# Shaping a minibinder for a Sel1 repeat protein

A tyrosine on a helix marks this binding site, with aliphatic side chains nearby and charged residues around the edges. The target is a Sel1 repeat family protein from Ectothiorhodospiraceae, and a 76-residue minibinder meets it with two helices. All structures and binding outcomes here are computed predictions, and none has been measured.

Target sequence: MAQAAYAIGRRYEMGDGVAMQMETAARFYRQAALRGLPEAQHALGFLHATGQGVPRSNELAVSWLQQAAENGHAEAQHNLGVMYAEGRGVEVDYQTAVKWFYQAAINGCGPAREWLESRSDEAITVG

Starting binder: SVQEYKRRFKIIQRLMRQGGSDFFAIAIKNLKKNIKALKIMAKYSPEAKKLLKKTKKLLKIAKKSHKEAVAREAAQ

The two are predicted to dock like this:
Amino acid sequence: MAQAAYAIGRRYEMGDGVAMQMETAARFYRQAALRGLPEAQHALGFLHATGQGVPRSNELAVSWLQQAAENGHAEAQHNLGVMYAEGRGVEVDYQTAVKWFYQAAINGCGPAREWLESRSDEAITVG
Amino acid sequence: SVQEYKRRFKIIQRLMRQGGSDFFAIAIKNLKKNIKALKIMAKYSPEAKKLLKKTKKLLKIAKKSHKEAVAREAAQ
Repeated sequence: MAQAAYAIGRRYEMGDGVAMQMETAARFYRQAALRGLPEAQHALGFLHATGQGVPRSNELAVSWLQQAAENGHAEAQHNLGVMYAEGRGVEVDYQTAVKWFYQAAINGCGPAREWLESRSDEAITVG
Repeated sequence: SVQEYKRRFKIIQRLMRQGGSDFFAIAIKNLKKNIKALKIMAKYSPEAKKLLKKTKKLLKIAKKSHKEAVAREAAQ
């Protein structure tokens, strides 16, 4: 089951009751992510972005973050926005980044809400 | 909680001030989701009932603004 695979992946990532093994964590995250679990899609995207347990790939990170973001994962929405704002694994697209930052803020992402509160009420241009 | 949906309402209002059809589409999607949740909460909370009323009004504005933005962009 997706939630069980995700939980096992977390144990290997954190070394909880087992030795820390990031490659093993990534494999369990992938099992859960393929079943559509947003938390696992986000976790796997993060591992690809940082090269932990898998080769670093911003393109794969964007692909997994896109799925998590479409499934309503607030932190993934924010992270995907950053990928578009900085051109990591995608061409820079400031309008798309702002759309994802707003969606993340609506869904309760703290960093996205702080980003909004630090800016004026005028139209926001990221760049 | 009702306070969380008040926060979401303010963020959606700000999103709508961006203008453009894409932002209004995002606003409409989220206002519809909020209305669904607020209808349940309004059975037990006068504050949720008040916010539901405001949210329904904002949705009508968002839909009208979306149509106007689409038309304006098609003319460009």

That tyrosine is the target's Y102. Every residue discussed from number 95 upward belongs to the target, and all lower numbers belong to the binder. Each mutant is made from, and compared with, the best design so far, called the parent.

## Mutant 1: Q18L + K43L

The binder's Q18, on helix 1, hydrogen bonds to the target's Y102 and rests against both Y102 and I124. K43, on helix 2, has no steady target contact.

The pair is predicted to stabilize the complex, and this mutant becomes the parent. L18 keeps only the packing on Y102, L43 stays clear of the target, and I11 loses touch with L116. Leucine may suit the aromatic ring better than a polar amide does, though K43L could also contribute.

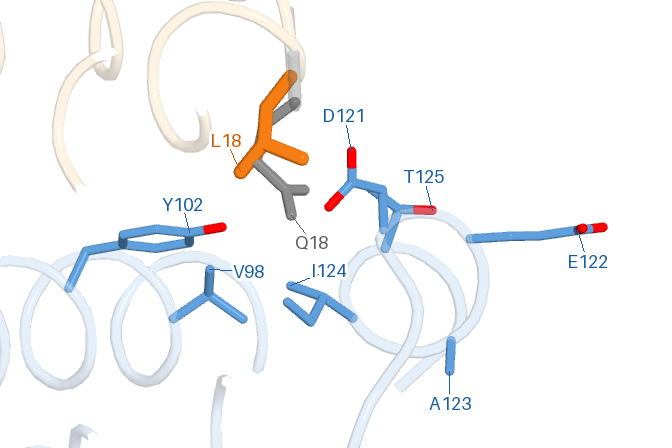
Q18L near Y102 and I124, with the old side chain in gray, the new one in orange and target residues in blue. Only one of the repeated predictions is pictured each time, with dashes for its possible hydrogen bonds; the discussion ignores those that don't recur across predictions.

## Mutant 2: E4A + L15F

On helix 1, E4 forms a salt bridge with the target's R113, while L15 lies against Y102.

These mutations are predicted to destabilize the complex severely, and no reliable binding arrangement emerges. Alanine cannot pair with arginine, and phenylalanine may crowd the tyrosine; either could be responsible.

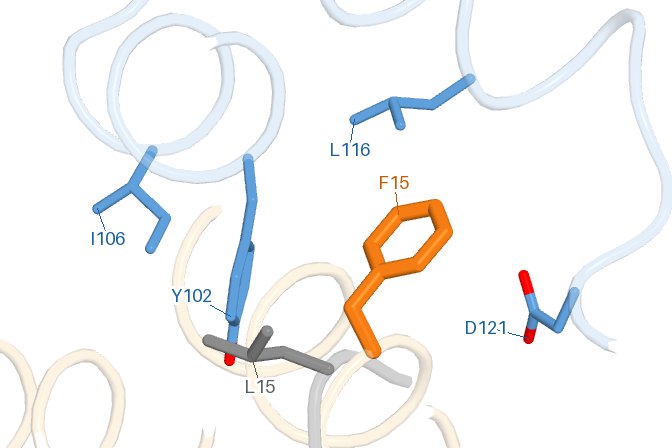
L15F with the target's Y102, I106 and L116.

## Mutant 3: R7N + I11M + L18T

R7 touches the target's R113 despite their shared charge. I11 nestles among Y102, A105, I106 and R113, and L18 meets Y102.

Strong destabilization is predicted. M11 keeps the same partners, but N7 leaves the interface and T18 shifts to T125. F23 gains contact with Y102, while E4 loses its salt bridge. The loosened hold on R113 and the departure of position 18 from the tyrosine are plausible causes.

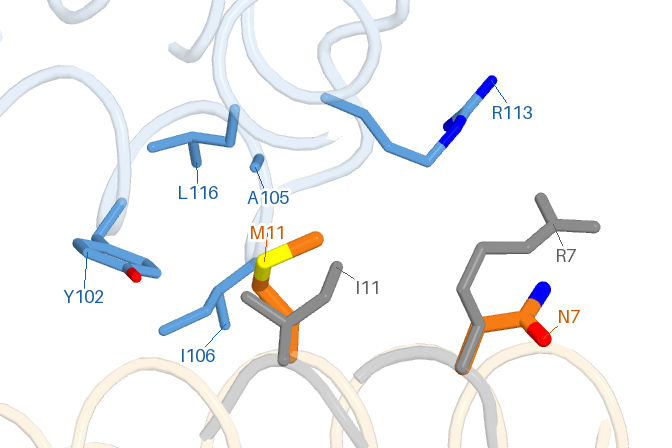
I11M and R7N beside the target's I106 and R113.

## Mutant 4: R8F + R17L + D22E

R8 lies against the target's I106, near R113, and hydrogen bonds to the I106 backbone. R17 pairs with D121, and D22, on helix 2, pairs with K99.

The predicted complex is far less stable, with no dependable placement of the binder. Phenylalanine cannot supply arginine's hydrogen bond, leucine has no charge, and glutamate extends the acid's reach. Their effects cannot be separated.

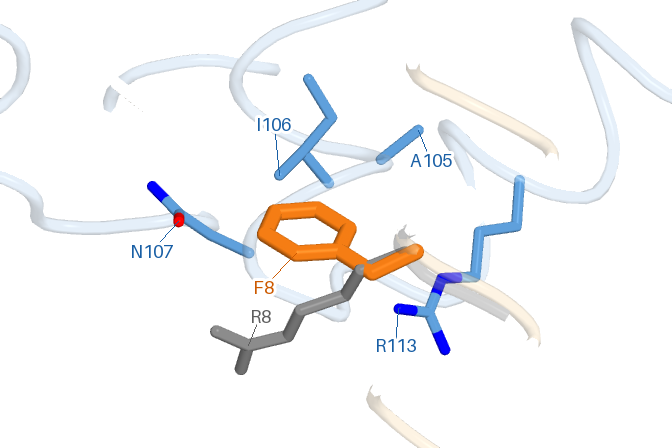
R8F near the target's I106 and R113, laid onto the parent's pose.

## Mutant 5: R7K + N30H

R7 sits against the target's R113. On helix 2, N30 hydrogen bonds to Q103 and touches I106.

Together, the mutations are predicted to stabilize the complex, and both are carried forward. K7 keeps arginine's contact. H30 preserves the hydrogen bond and the I106 contact while also packing against Q103, as I26 now does too. Histidine's ring may add useful surface without sacrificing polarity, although its effect is not isolated.

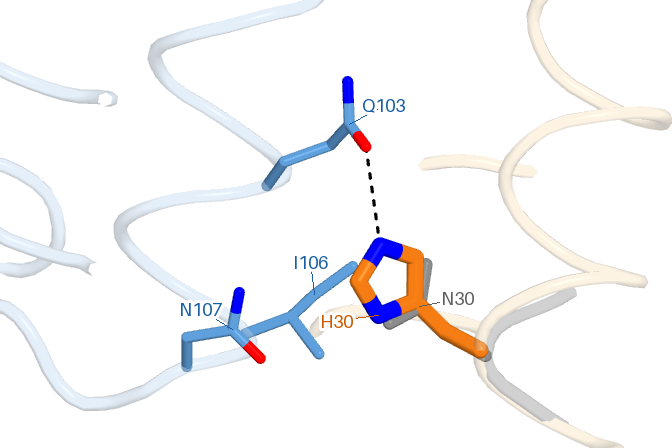
N30H with the target's Q103, I106 and N107.

## Mutant 6: F23K + K32I

Both positions are on helix 2. F23 covers the target's V98 and K99, whereas K32 has no lasting contact.

Predicted stability is essentially unchanged, so the parent stays. K23 gives up V98 but still lies along K99, and I32 gains no partner. An aromatic ring seems dispensable here, perhaps because lysine's hydrocarbon stem can also pack.

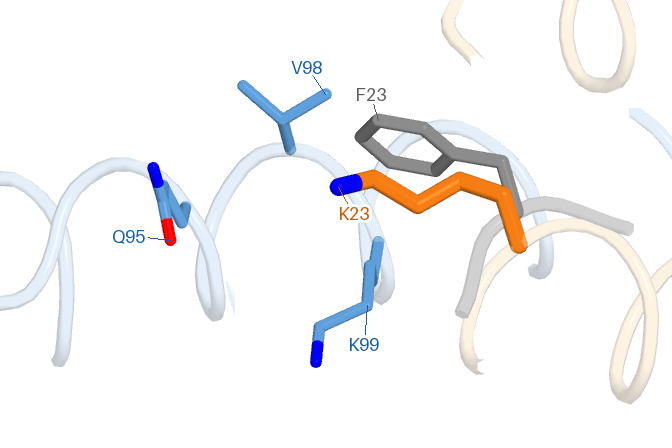
F23K beside the target's V98 and K99.

## Mutant 7: R17K + F23K + K32I

The previous pair returns, replacing the ring against V98 and K99 and the unengaged K32. It is joined by a mutation at R17, the helix 1 residue that forms a salt bridge with the target's D121.

This combination is predicted to stabilize the complex and becomes the parent. K23 again rests on K99, while neither K17 nor I32 holds a steady contact. Comparison with mutant 6 points to R17K as the source of the gain in this background. The contacts do not explain it, since a salt bridge disappears.

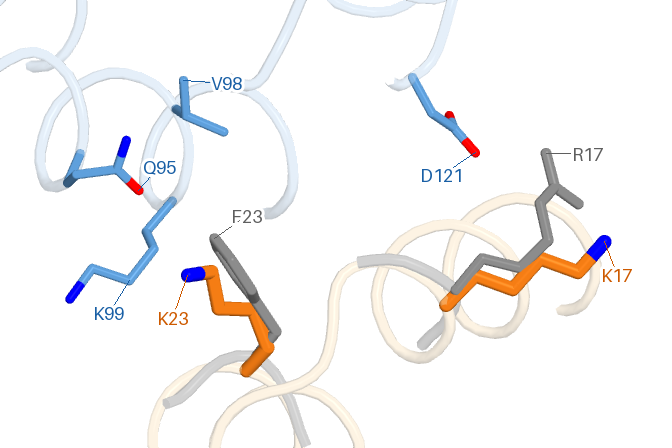
F23K and R17K with the target's V98, K99 and D121.

## Mutant 8: R14W + L15D

R14 reaches from helix 1 to pack against the target's Y102 and L116, hydrogen bond to the backbone of L116 and R119, and pair with D121. Its neighbor L15 touches Y102.

A large loss of stability is predicted, and the binder's position becomes uncertain. Tryptophan is unlikely to reproduce arginine's polar network, and aspartate puts a charge where leucine offered a nonpolar surface.

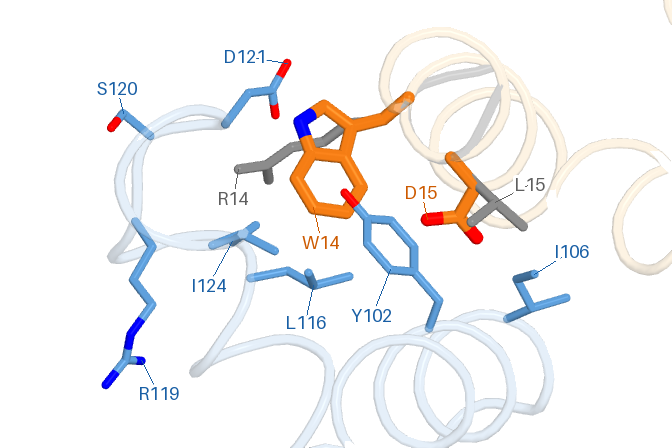
R14W and L15D near the target's Y102, L116 and D121, laid onto the parent's pose.

## Mutant 9: D22L + K23Q

D22 and K23 both lie against the target's K99, with D22 also forming a salt bridge to it.

The mutations are predicted to destabilize the complex greatly. L22 still touches K99 but cannot complement its charge, and Q23 loses contact. Packing by leucine is probably a poor substitute for the ion pair.

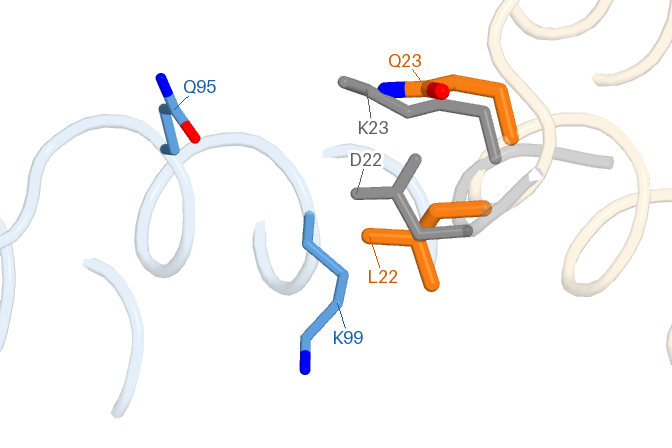
D22L and K23Q with the target's Q95 and K99.

## Mutant 10: L18P + K23F + H30G

L18 rests on the target's Y102 and K23 on K99. H30 engages Q103 and I106.

The complex is predicted to be much less stable. P18 leaves the target, G30 only grazes I106, and R14 stops packing against Y102 and L116. There are gains, evidently insufficient: F23 touches Y102 as well as K99, K17 pairs with D121, and K33 hydrogen bonds to N107. Proline and glycine both disfavor helices and are the likelier causes, since earlier parents accommodated F23.

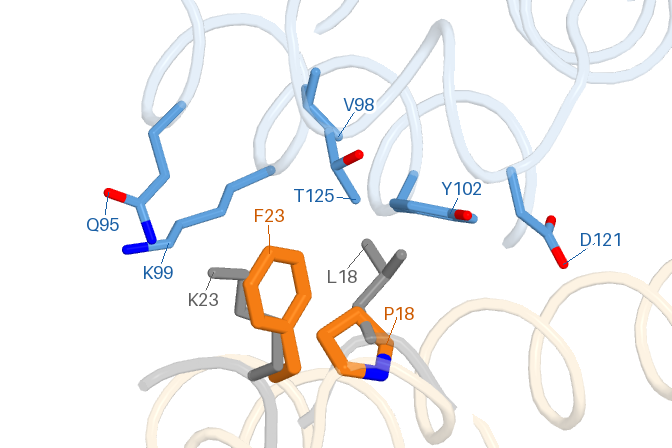
K23F and L18P near the target's K99 and Y102.

## Mutant 11: F24Y + A37Q

Neither F24 nor A37, both on helix 2, makes steady contact with the target.

The pair leaves predicted stability about the same and is not kept. Y24 and Q37 also stay off the interface, which probably explains why their added polarity matters little.

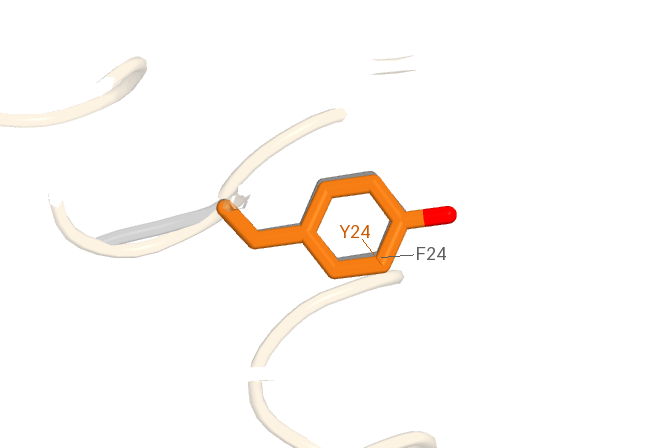
F24Y, with no target residue close enough to be drawn.

## Mutant 12: E4D + K7L + K29E

E4 pairs with the target's R113, and K7 packs against it. In this parent, K29 on helix 2 hydrogen bonds to Q103.

Severe destabilization is predicted, with no well-defined complex. Aspartate may be too short for the salt bridge, leucine may fit poorly beside R113, and glutamate cannot donate a hydrogen bond as lysine does.

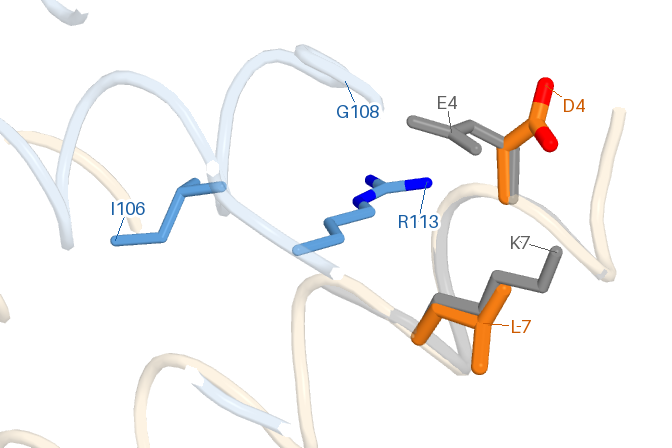
K7L and E4D near the target's R113, laid onto the parent's pose.

## Mutant 13: D22L + K33E

D22 is the charge partner of the target's K99. K33, farther along helix 2, just brushes N107.

This mutant is predicted to destabilize the complex sharply and has no trustworthy docked position. Sharing D22L with mutant 9 strengthens the case for the K99 salt bridge, although the charge reversal at 33 may also matter.

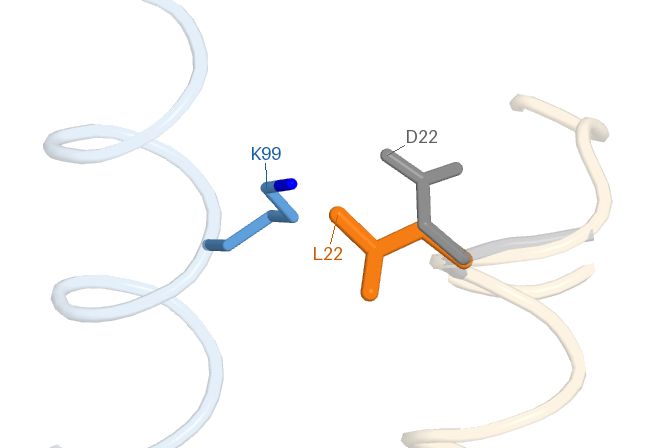
D22L beside the target's K99, laid onto the parent's pose.

## Mutant 14: K7I + L18K

Along helix 1, K7 meets the target's R113 and L18 meets Y102.

Predicted stability falls steeply, and the binder docks differently. I7 now touches Y102, A105 and I106, the patch that held I11, while K18 hydrogen bonds to S120 and pairs with D121. Exchanging charged and nonpolar positions may have drawn the helix into a poorer alignment.

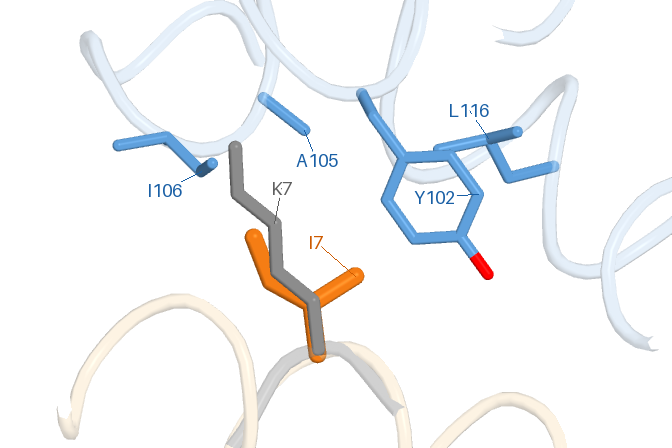
K7I near the target's Y102, A105 and I106, with the parent laid onto the new pose.

## Mutant 15: R14L + D22S + H30S

R14 links the target's Y102, L116, R119 and D121. D22 pairs with K99, and H30 holds Q103 and I106.

The trio is predicted to destabilize the complex heavily, leaving no credible pose. Leucine lacks arginine's polar tip, and the serines are small and uncharged, so both helices probably lose their grip.

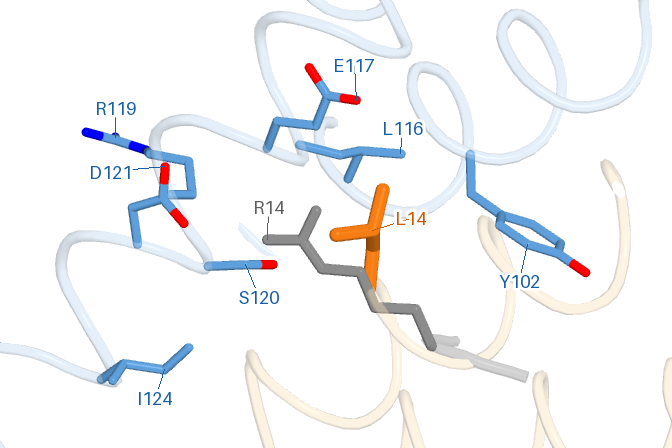
R14L among the target's Y102, L116, R119 and D121.

## Mutant 16: I11N + K29A

I11 occupies the patch formed by the target's Y102, A105, I106 and R113. K29 hydrogen bonds to Q103.

A major drop in stability is predicted, and the binder cannot be placed with confidence. Asparagine would bring an amide into largely nonpolar surroundings, while alanine removes a hydrogen bond donor.

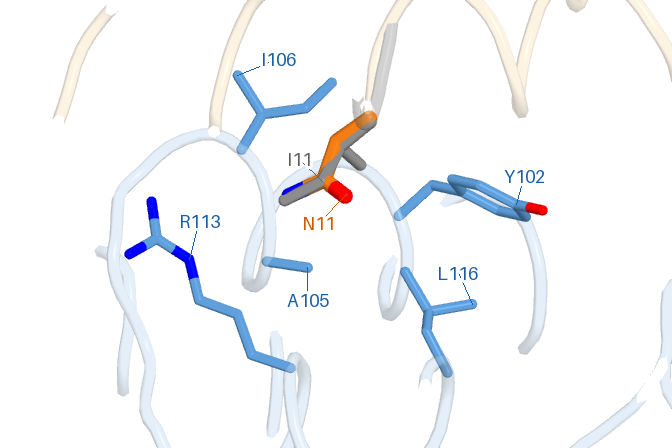
I11N near the target's Y102, A105 and I106, laid onto the parent's pose.

## Mutant 17: I11L + I12G

I11 sits in that same patch, and the adjacent I12 leans on the target's I106.

The mutations are predicted to destabilize the complex profoundly; no convincing arrangement is found. Glycine removes a packing side chain and may loosen helix 1. Leucine keeps the nonpolar character but changes the branching, so shape could matter too.

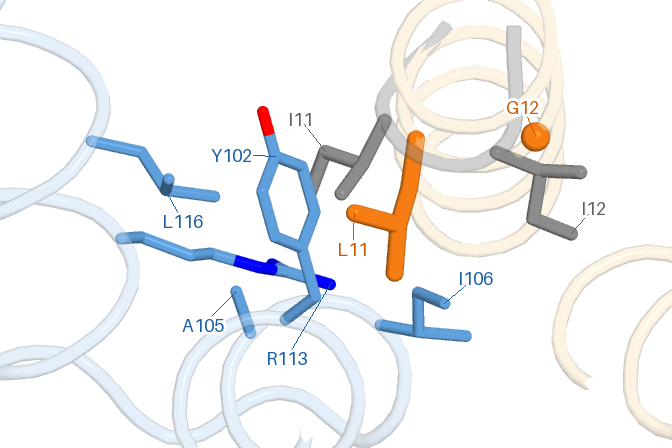
I11L and I12G beside the target's A105 and I106, laid onto the parent's pose.

## Mutant 18: K7E + L15V

K7 lies against the target's positively charged R113, and L15 against Y102.

The predicted complex is far less stable, with the binding mode unresolved. Glutamate might be expected to attract R113, but any such benefit fails to rescue this pair. Valine may be too short to reach the tyrosine, or a new acid near E4 may be unfavorable.

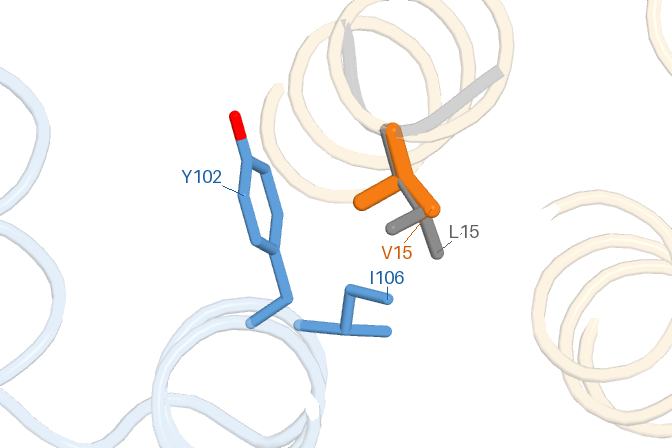
L15V near the target's Y102 and I106, laid onto the parent's pose.

## The resulting design

Mutant 7 is the best overall, carrying R7K + R17K + Q18L + F23K + N30H + K32I + K43L. It is predicted to stabilize the complex greatly relative to the start, and its interface is modelled with confidence.

Final binder: SVQEYKKRFKIIQRLMKLGGSDKFAIAIKHLIKNIKALKIMALYSPEAKKLLKKTKKLLKIAKKSHKEAVAREAAQ

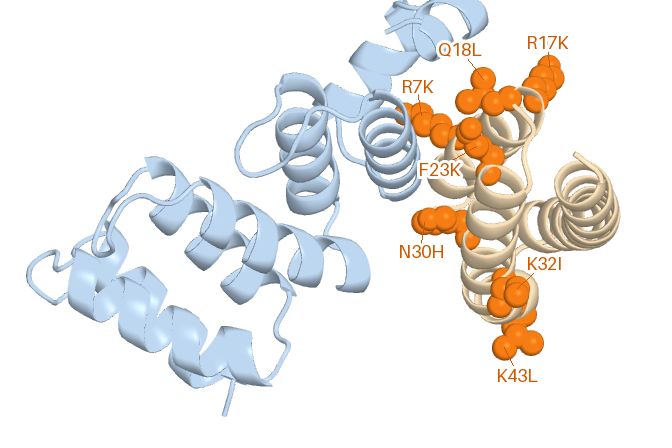
The final complex, with the target in pale blue, the binder in pale orange and side chains that differ from the start as orange spheres.

## What this target asks of a binder

The predictions favor a nonpolar core on helix 1: isoleucines at 11 and 12 against the target's I106, and leucines at 15 and 18 against Y102. Around it, they favor long, charged side chains, with E4 and K7 at R113, R8 at the I106 backbone, and R14 joining D121 to the backbone of L116 and R119. Lysine is preferred to arginine at 17, even without a steady contact.

On helix 2, they favor D22 opposite K99, lysine or phenylalanine at 23, and I26 for packing. K29 and H30 supply hydrogen bonds to Q103.

The predictions disfavor polar residues in the core, proline or glycine in the contacting helices, and removal of the charges at 4, 14 or 22. Because every mutant combines mutations, these preferences are firmer as a pattern than at any single position.